# Designing a minibinder against a CinA family protein

The target is a CinA family protein from Chitinophagaceae, or possibly one domain of it: MHPIVKQENNMNQFSDSVLQDIGSLLLSKQETISVAESVTSGLLQFGISCIKDASKFFQGGITAYNIAQKYAHLKVEPIHALEVNCVSQKVATEMSLEVCERFKSDWGVAVTGYASPVPESDNKTFAYFSISVHGKLVEAGQLNSSKENPADVQHDFAAAIFERLRSTIIAHKSEKV

The starting binder has 76 residues: MRLKLNPGDTPAQRRRKRRFSRQALQILGLLKKETGDSPELRDLQRRIKEHGKRKGMTDEEVEQVFDDFEDRYPNR

The two are predicted to dock like this:
Amino acid sequence: MHPIVKQENNMNQFSDSVLQDIGSLLLSKQETISVAESVTSGLLQFGISCIKDASKFFQGGITAYNIAQKYAHLKVEPIHALEVNCVSQKVATEMSLEVCERFKSDWGVAVTGYASPVPESDNKTFAYFSISVHGKLVEAGQLNSSKENPADVQHDFAAAIFERLRSTIIAHKSEKV
Amino acid sequence: MRLKLNPGDTPAQRRRKRRFSRQALQILGLLKKETGDSPELRDLQRRIKEHGKRKGMTDEEVEQVFDDFEDRYPNR
């Protein structure tokens, strides 16, 4: 199966070298990846799908856009999620761990946050992401964007996650042979 | 049905209580649909009630949320 032929617009949205490095690293390790999204609304899934030979390592992903769906599909703990409006490092970590189990992937990446200023975010935009592998959290953090347009904020979050994913895979020693 | 909240609440307090109500209904409704009247549902109801009270909702306000839940998802 061939990956989607990249048009000028697709390459301008995400760094092609970052994405292709992720693909090469996963293939060389013979490892797979899944993603769990909220605020990025499928941008992580799209970006990974643009990588050459993605069908060989990309198990799939899910967008879970409210507390009930995060609970039902990603086993996000509901009382903490109620407290934080589903936006915290803990929620992102739970999503990343469970997406690995749901899709039987080695790697799981998750993100939850705010791409628009709302009262719940104190009128700021930010997101939390987590990267897990083999049942363990290996990278986590908060993302910010200086963009005003919500779609551009979502794109910044996804792009930053791809950068962090590449560096995390490079740094991680696989326990599989 | 909208919650009848304390007229003295600030706009921020009103937003938090309405968000709590909406999110509680979302997850309780989904769980009721999946499991019916189950020990899991009863435990989640208890934990959500306790959480609402810890975050400053009155007993009456919490009961309104659960009355709304029962109206939307009656036992049949």

The binder's first two helices face a site built from the target's helical residues Ile67, Ala68, Gln69, Tyr71, Ala72, Pro78, Ile79, Leu82 and Glu83, and its loop residues Asn66, Glu77, Asn85, Pro119 and Glu120.

The structures and the effect of each sequence change are computed, not measured. Each trial mutates the best design so far, called the template, and is compared with it.

## Trial 1: K55R

Q: Binder Lys55, on helix 2, forms a salt bridge with target Glu83. Is the design predicted to bind worse after K55R?

A: No, predicted binding is about the same, and the template stays. Arginine keeps the salt bridge, so either positive side chain seems to serve.

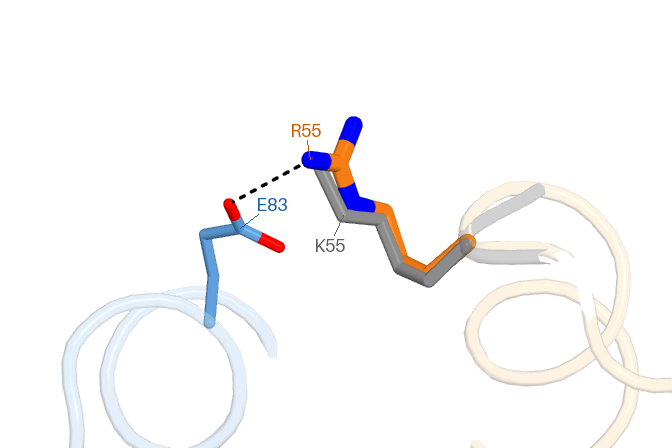
K55R beside target Glu83, with the old side chain in gray, the new one in orange and the target in blue. The close-ups each come from a single predicted structure, whose polar contacts are dashed; some don't hold up in repeat predictions, and the text doesn't count them.

## Trial 2: I48F

Q: Binder Ile48, on helix 2, rests against target Leu82. Is the I48F variant expected to bind less well than the template?

A: Yes, weaker binding is predicted, so Ile48 stays. Phenylalanine touches target Pro78 and Ile79 instead of Leu82. The rigid ring may fit this space less well than a smaller, branched side chain.

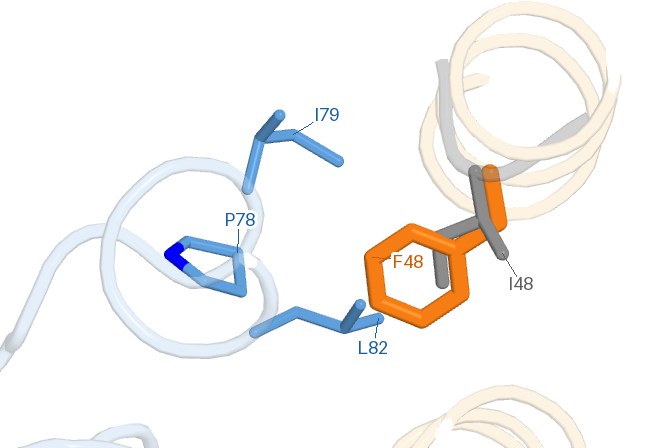
I48F with target Pro78, Ile79 and Leu82.

## Trial 3: R19W

Q: Binder Arg19, on helix 1, lies against target Asn85 and Glu120. Is predicted binding gained or reduced with R19W?

A: Greatly reduced, and the mutation is dropped. Tryptophan hydrogen-bonds to target Asn85 and reaches Ile67 and Leu82, but leaves Glu120. Binder Gln23 loses its hydrogen bond to Asn85, while binder Gln26 and Leu44 lose their contacts, suggesting that the bulky ring disturbs the wider fit.

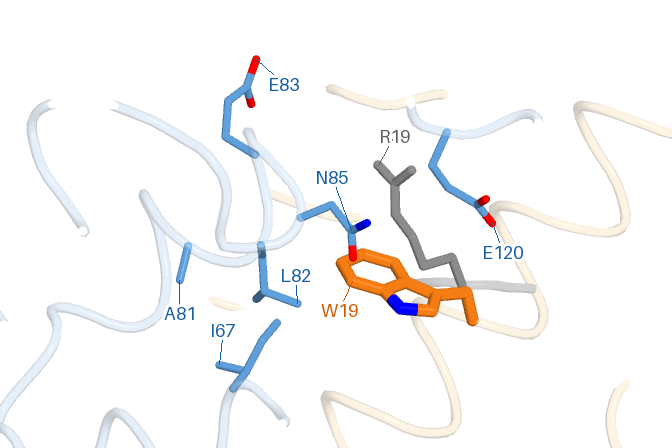
R19W amid target Ile67, Leu82, Asn85 and Glu120.

## Trial 4: Q23K+E63Q

Q: Binder Gln23, on helix 1, touches target Ile67 and Leu82 and hydrogen-bonds to Asn85. Binder Glu63, on helix 3, has no steady target contact. Would Q23K+E63Q make predicted binding worse or better?

A: Far worse, so neither is kept. The binder can no longer be placed reliably on the target. A charge beside hydrophobic residues could be costly at position 23, but the two mutations cannot be judged separately.

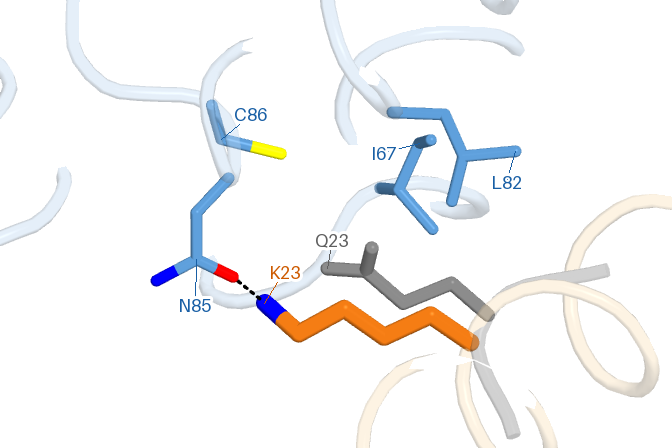
Q23K near target Ile67, Leu82 and Asn85.

## Trial 5: R19Y

Q: Binder Arg19 contacts the target's loop residues Asn85 and Glu120. Does R19Y weaken or strengthen modelled binding?

A: It weakens it sharply, and arginine stays. Tyrosine touches both residues and hydrogen-bonds to Asn85, and binder Leu30 picks up target Ala72. However, binder Lys55 loses its salt bridge to target Glu83. Arginine's flexibility and charge may suit this partly acidic area better than a ring does.

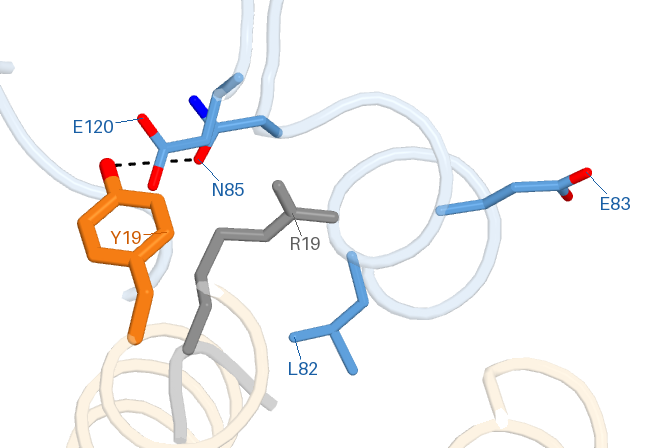
R19Y with target Leu82, Glu83, Asn85 and Glu120.

## Trial 6: R15A+R19Q

Q: On helix 1, binder Arg15 touches target Pro119, and binder Arg19 touches Asn85 and Glu120. Is the design predicted to bind worse after R15A+R19Q?

A: Yes, predicted binding is worse, and both arginines remain. Ala15 has no steady contact, while Gln19 keeps arginine's partners and hydrogen-bonds to Asn85. The lost Pro119 contact, the lost positive charge, or both could be responsible.

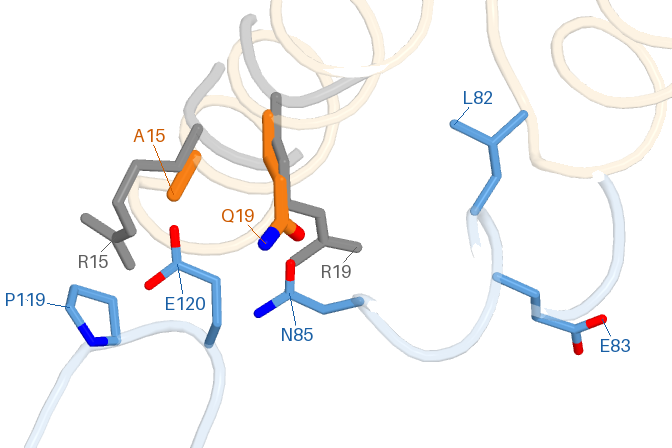
R15A+R19Q with target Asn85, Pro119 and Glu120.

## Trial 7: I27L+H51F

Q: Binder Ile27, on helix 1, meets target Ala68, Tyr71 and Pro78. Binder His51, on helix 2, meets Ile79, Leu82 and Glu83. Is the I27L+H51F variant expected to bind less well than the template?

A: No, better binding is predicted, and this becomes the template. Leu27 keeps isoleucine's partners and adds target Ile67 and Leu82. Phe51 covers the same residues as histidine with a less polar ring. Both plausibly improve hydrophobic packing, though neither can take the credit alone.

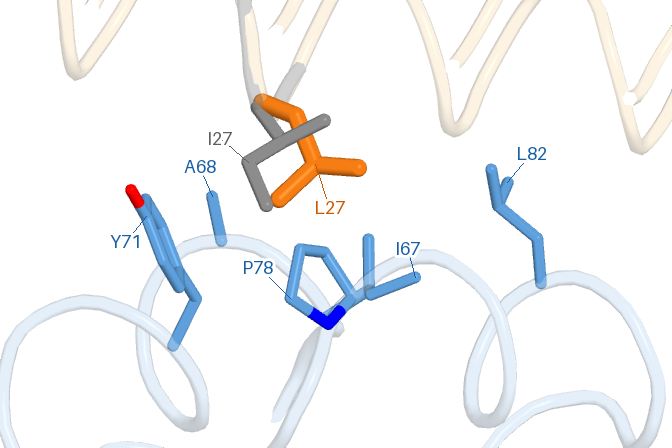
I27L with target Ile67, Ala68, Tyr71, Pro78 and Leu82.

## Trial 8: G52L

Q: Binder Gly52, on helix 2, makes no lasting contact with the target. Is predicted binding gained or reduced with G52L?

A: Gained, so Leu52 joins the template. It makes no steady target contact either. Elsewhere, binder Arg19 trades a salt bridge with target Glu120 for a hydrogen bond to the backbone of target Leu82. Leucine favors helices more than glycine does, so it may help by steadying helix 2.

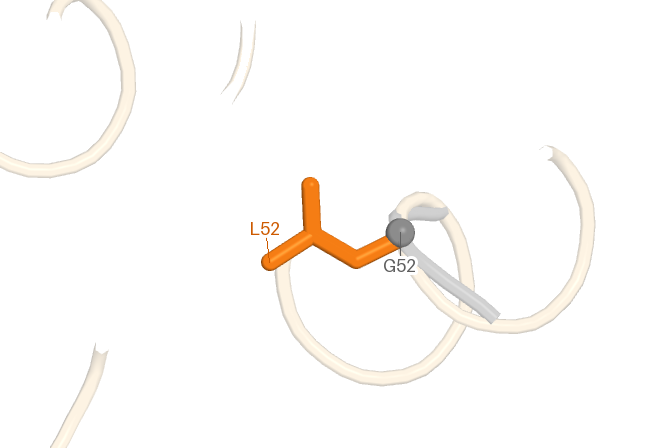
G52L, with no target residue near enough to draw.

## Trial 9: A24M+Q26R

Q: On helix 1, binder Ala24 grazes target Leu82, and binder Gln26 lies against Asn66. Would A24M+Q26R make predicted binding worse or better?

A: Worse, so both are discarded. Met24 still only grazes Leu82, Arg26 still meets Asn66, and binder Gln23 gains contact with Leu82. These contacts do not explain the decline.

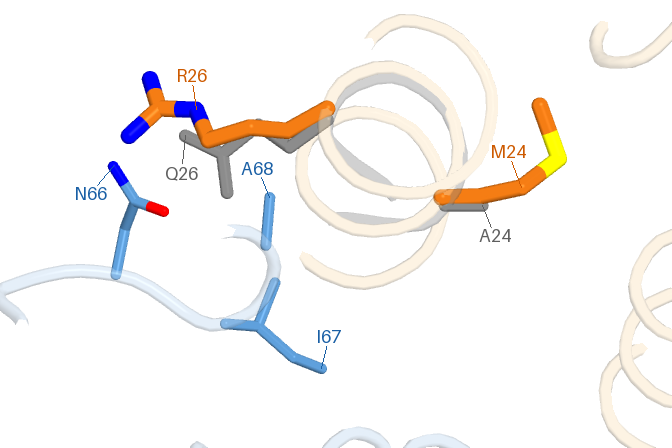
A24M+Q26R near target Asn66, Ile67 and Ala68.

## Trial 10: R19Y

Q: Binder Arg19 now hydrogen-bonds to the backbone of target Leu82 and touches Asn85 and Glu120. Does R19Y weaken or strengthen modelled binding on this template?

A: It again weakens it sharply and is rejected. Tyrosine still touches Asn85 and Glu120 and hydrogen-bonds to Asn85, but the backbone bond disappears, as does binder Gln23's bond to Asn85. Every replacement tried at position 19 bonds to Asn85, so that bond apparently cannot make up for losing arginine.

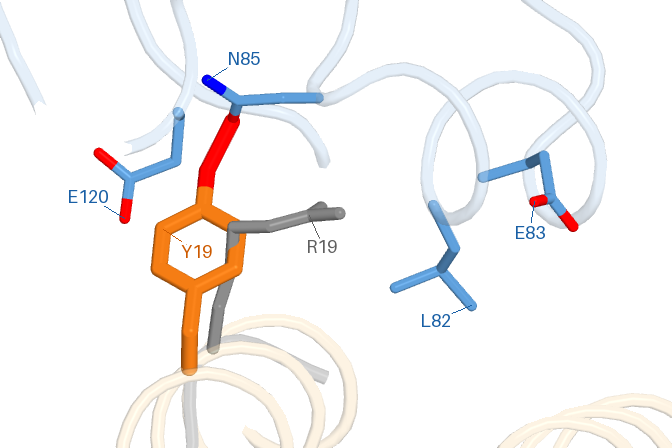
R19Y on the updated template, with target Leu82, Asn85 and Glu120.

## Trial 11: F20Y

Q: Binder Phe20, on helix 1, only brushes target Leu82. Is the design predicted to bind worse after F20Y?

A: No, predicted binding is about the same, and Phe20 stays. Tyrosine is just as peripheral, and its hydroxyl finds no target partner.

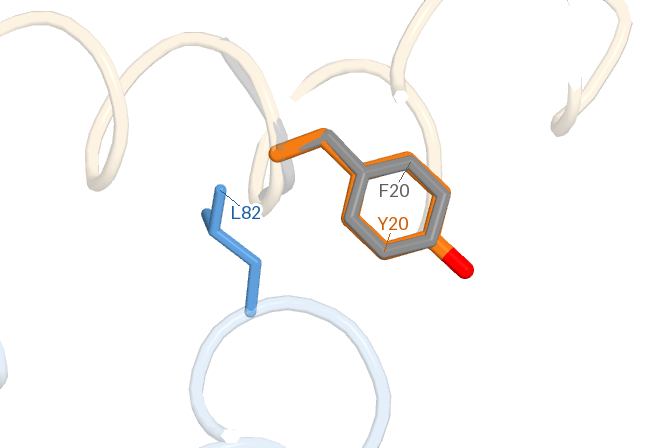
F20Y near target Leu82.

## Trial 12: E40L+F51A

Q: On helix 2, binder Glu40 hydrogen-bonds to target Tyr71, and binder Phe51 covers Ile79, Leu82 and Glu83. Is the E40L+F51A variant expected to bind less well than the template?

A: Yes, much weaker binding is predicted, and the template stands. Leu40 has no steady contact, and Ala51 scarcely reaches the ring's former partners. Binder Leu27 leaves target Leu82, and binder Arg54 replaces Lys55 in pairing with Glu83. New contacts from binder Arg19 to Glu120 and Leu30 to Ala72 do not compensate. The lost packing and hydrogen bond may both contribute.

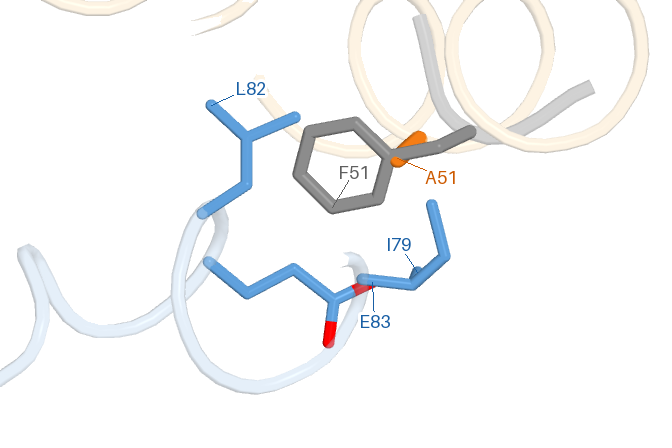
F51A with target Ile79, Leu82 and Glu83.

## Trial 13: L30V+V62I

Q: Binder Leu30, on helix 1, rests on target Ala68, while binder Val62, on helix 3, has no steady target contact. Is predicted binding gained or reduced with L30V+V62I?

A: Neither; it is essentially unchanged, as is the template. Val30 touches target Ala68, Tyr71 and Ala72, binder Leu44 also reaches Tyr71, and Ile62 stays off the interface. Extra contacts need not improve a prediction.

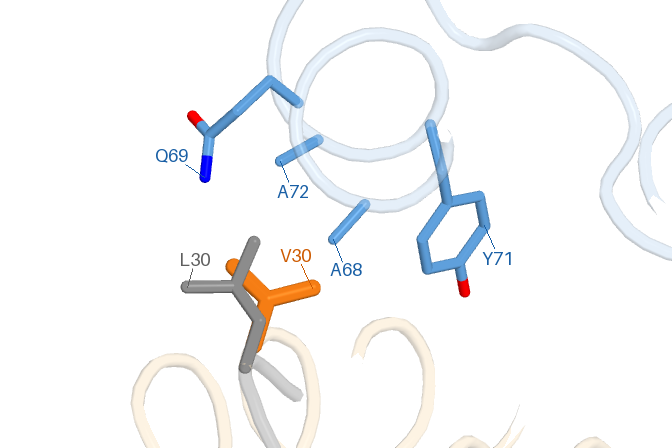
L30V with target Ala68, Tyr71 and Ala72.

## Trial 14: L30F

Q: Binder Leu30 still rests on target Ala68. Would L30F make predicted binding worse or better?

A: Neither, so leucine stays. Phenylalanine spans target Ala68 and Ala72. This spot seems to accept hydrophobic side chains of quite different sizes.

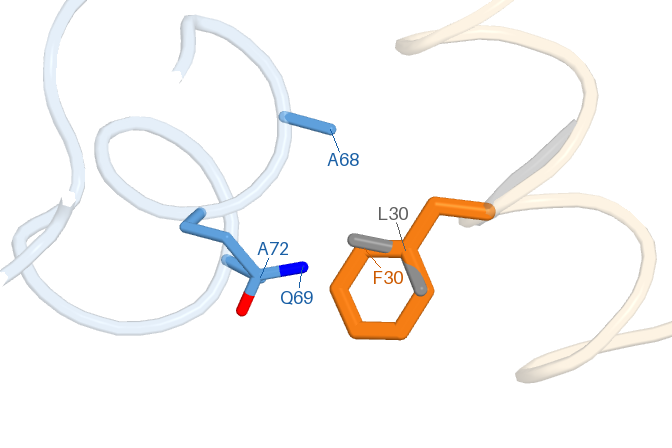
L30F with target Ala68, Gln69 and Ala72.

## Trial 15: L31V

Q: Binder Leu31, on helix 1, leans against target Tyr71. Does L31V weaken or strengthen modelled binding?

A: Neither; it holds steady, and Leu31 is retained. Valine also reaches Tyr71, so the shorter hydrophobic side chain appears sufficient.

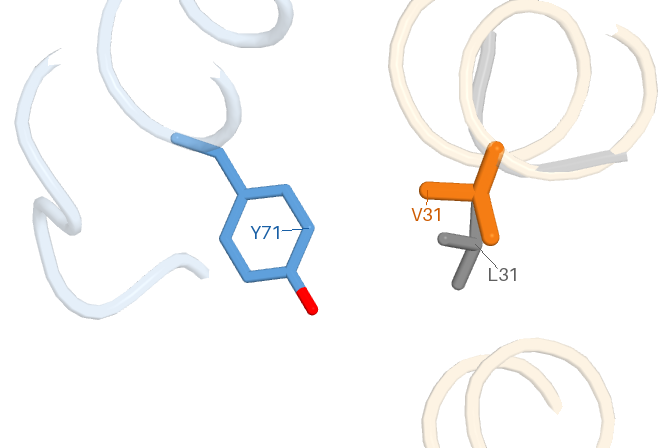
L31V beside target Tyr71.

## What this target wants from a binder

The best design carries I27L+H51F+G52L and is predicted to bind far better than the start, with a confidently modelled interface: MRLKLNPGDTPAQRRRKRRFSRQALQLLGLLKKETGDSPELRDLQRRIKEFLKRKGMTDEEVEQVFDDFEDRYPNR

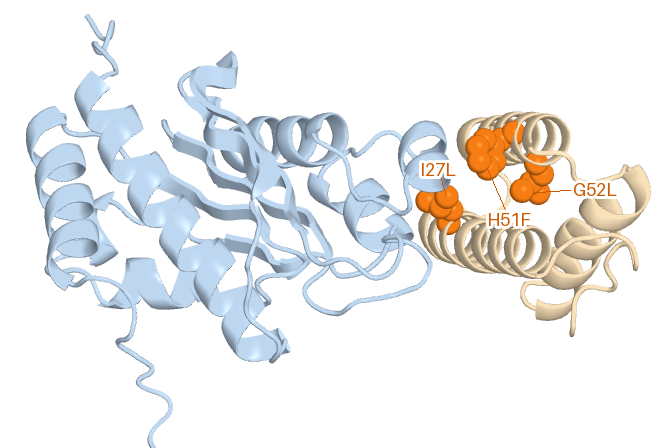
The final complex, with the target in pale blue, the binder in pale orange and the mutated side chains as orange spheres.

The predictions favor a hydrophobic center, with binder Leu27 against target Ile67, Tyr71, Pro78 and Leu82, and binder Phe51 over Ile79, Leu82 and Glu83. They also favor leucine over glycine at binder position 52, perhaps for helix support.

Around that center, the clearest preference is for arginine at binder position 19, beside target Leu82, Asn85 and Glu120. Lysine or arginine at 55 pairs with target Glu83. The favored design also keeps binder Gln23 bonded to target Asn85, Glu40 bonded to Tyr71 and Arg47 paired with Glu77, though none of these is tested alone. Binder positions 20, 30 and 31 tolerate the aromatic or hydrophobic swaps tried.

The predictions disfavor tryptophan or tyrosine at binder position 19 and phenylalanine at 48. They also disfavor Q23K+E63Q, R15A+R19Q, A24M+Q26R and E40L+F51A, each judged only as a pair.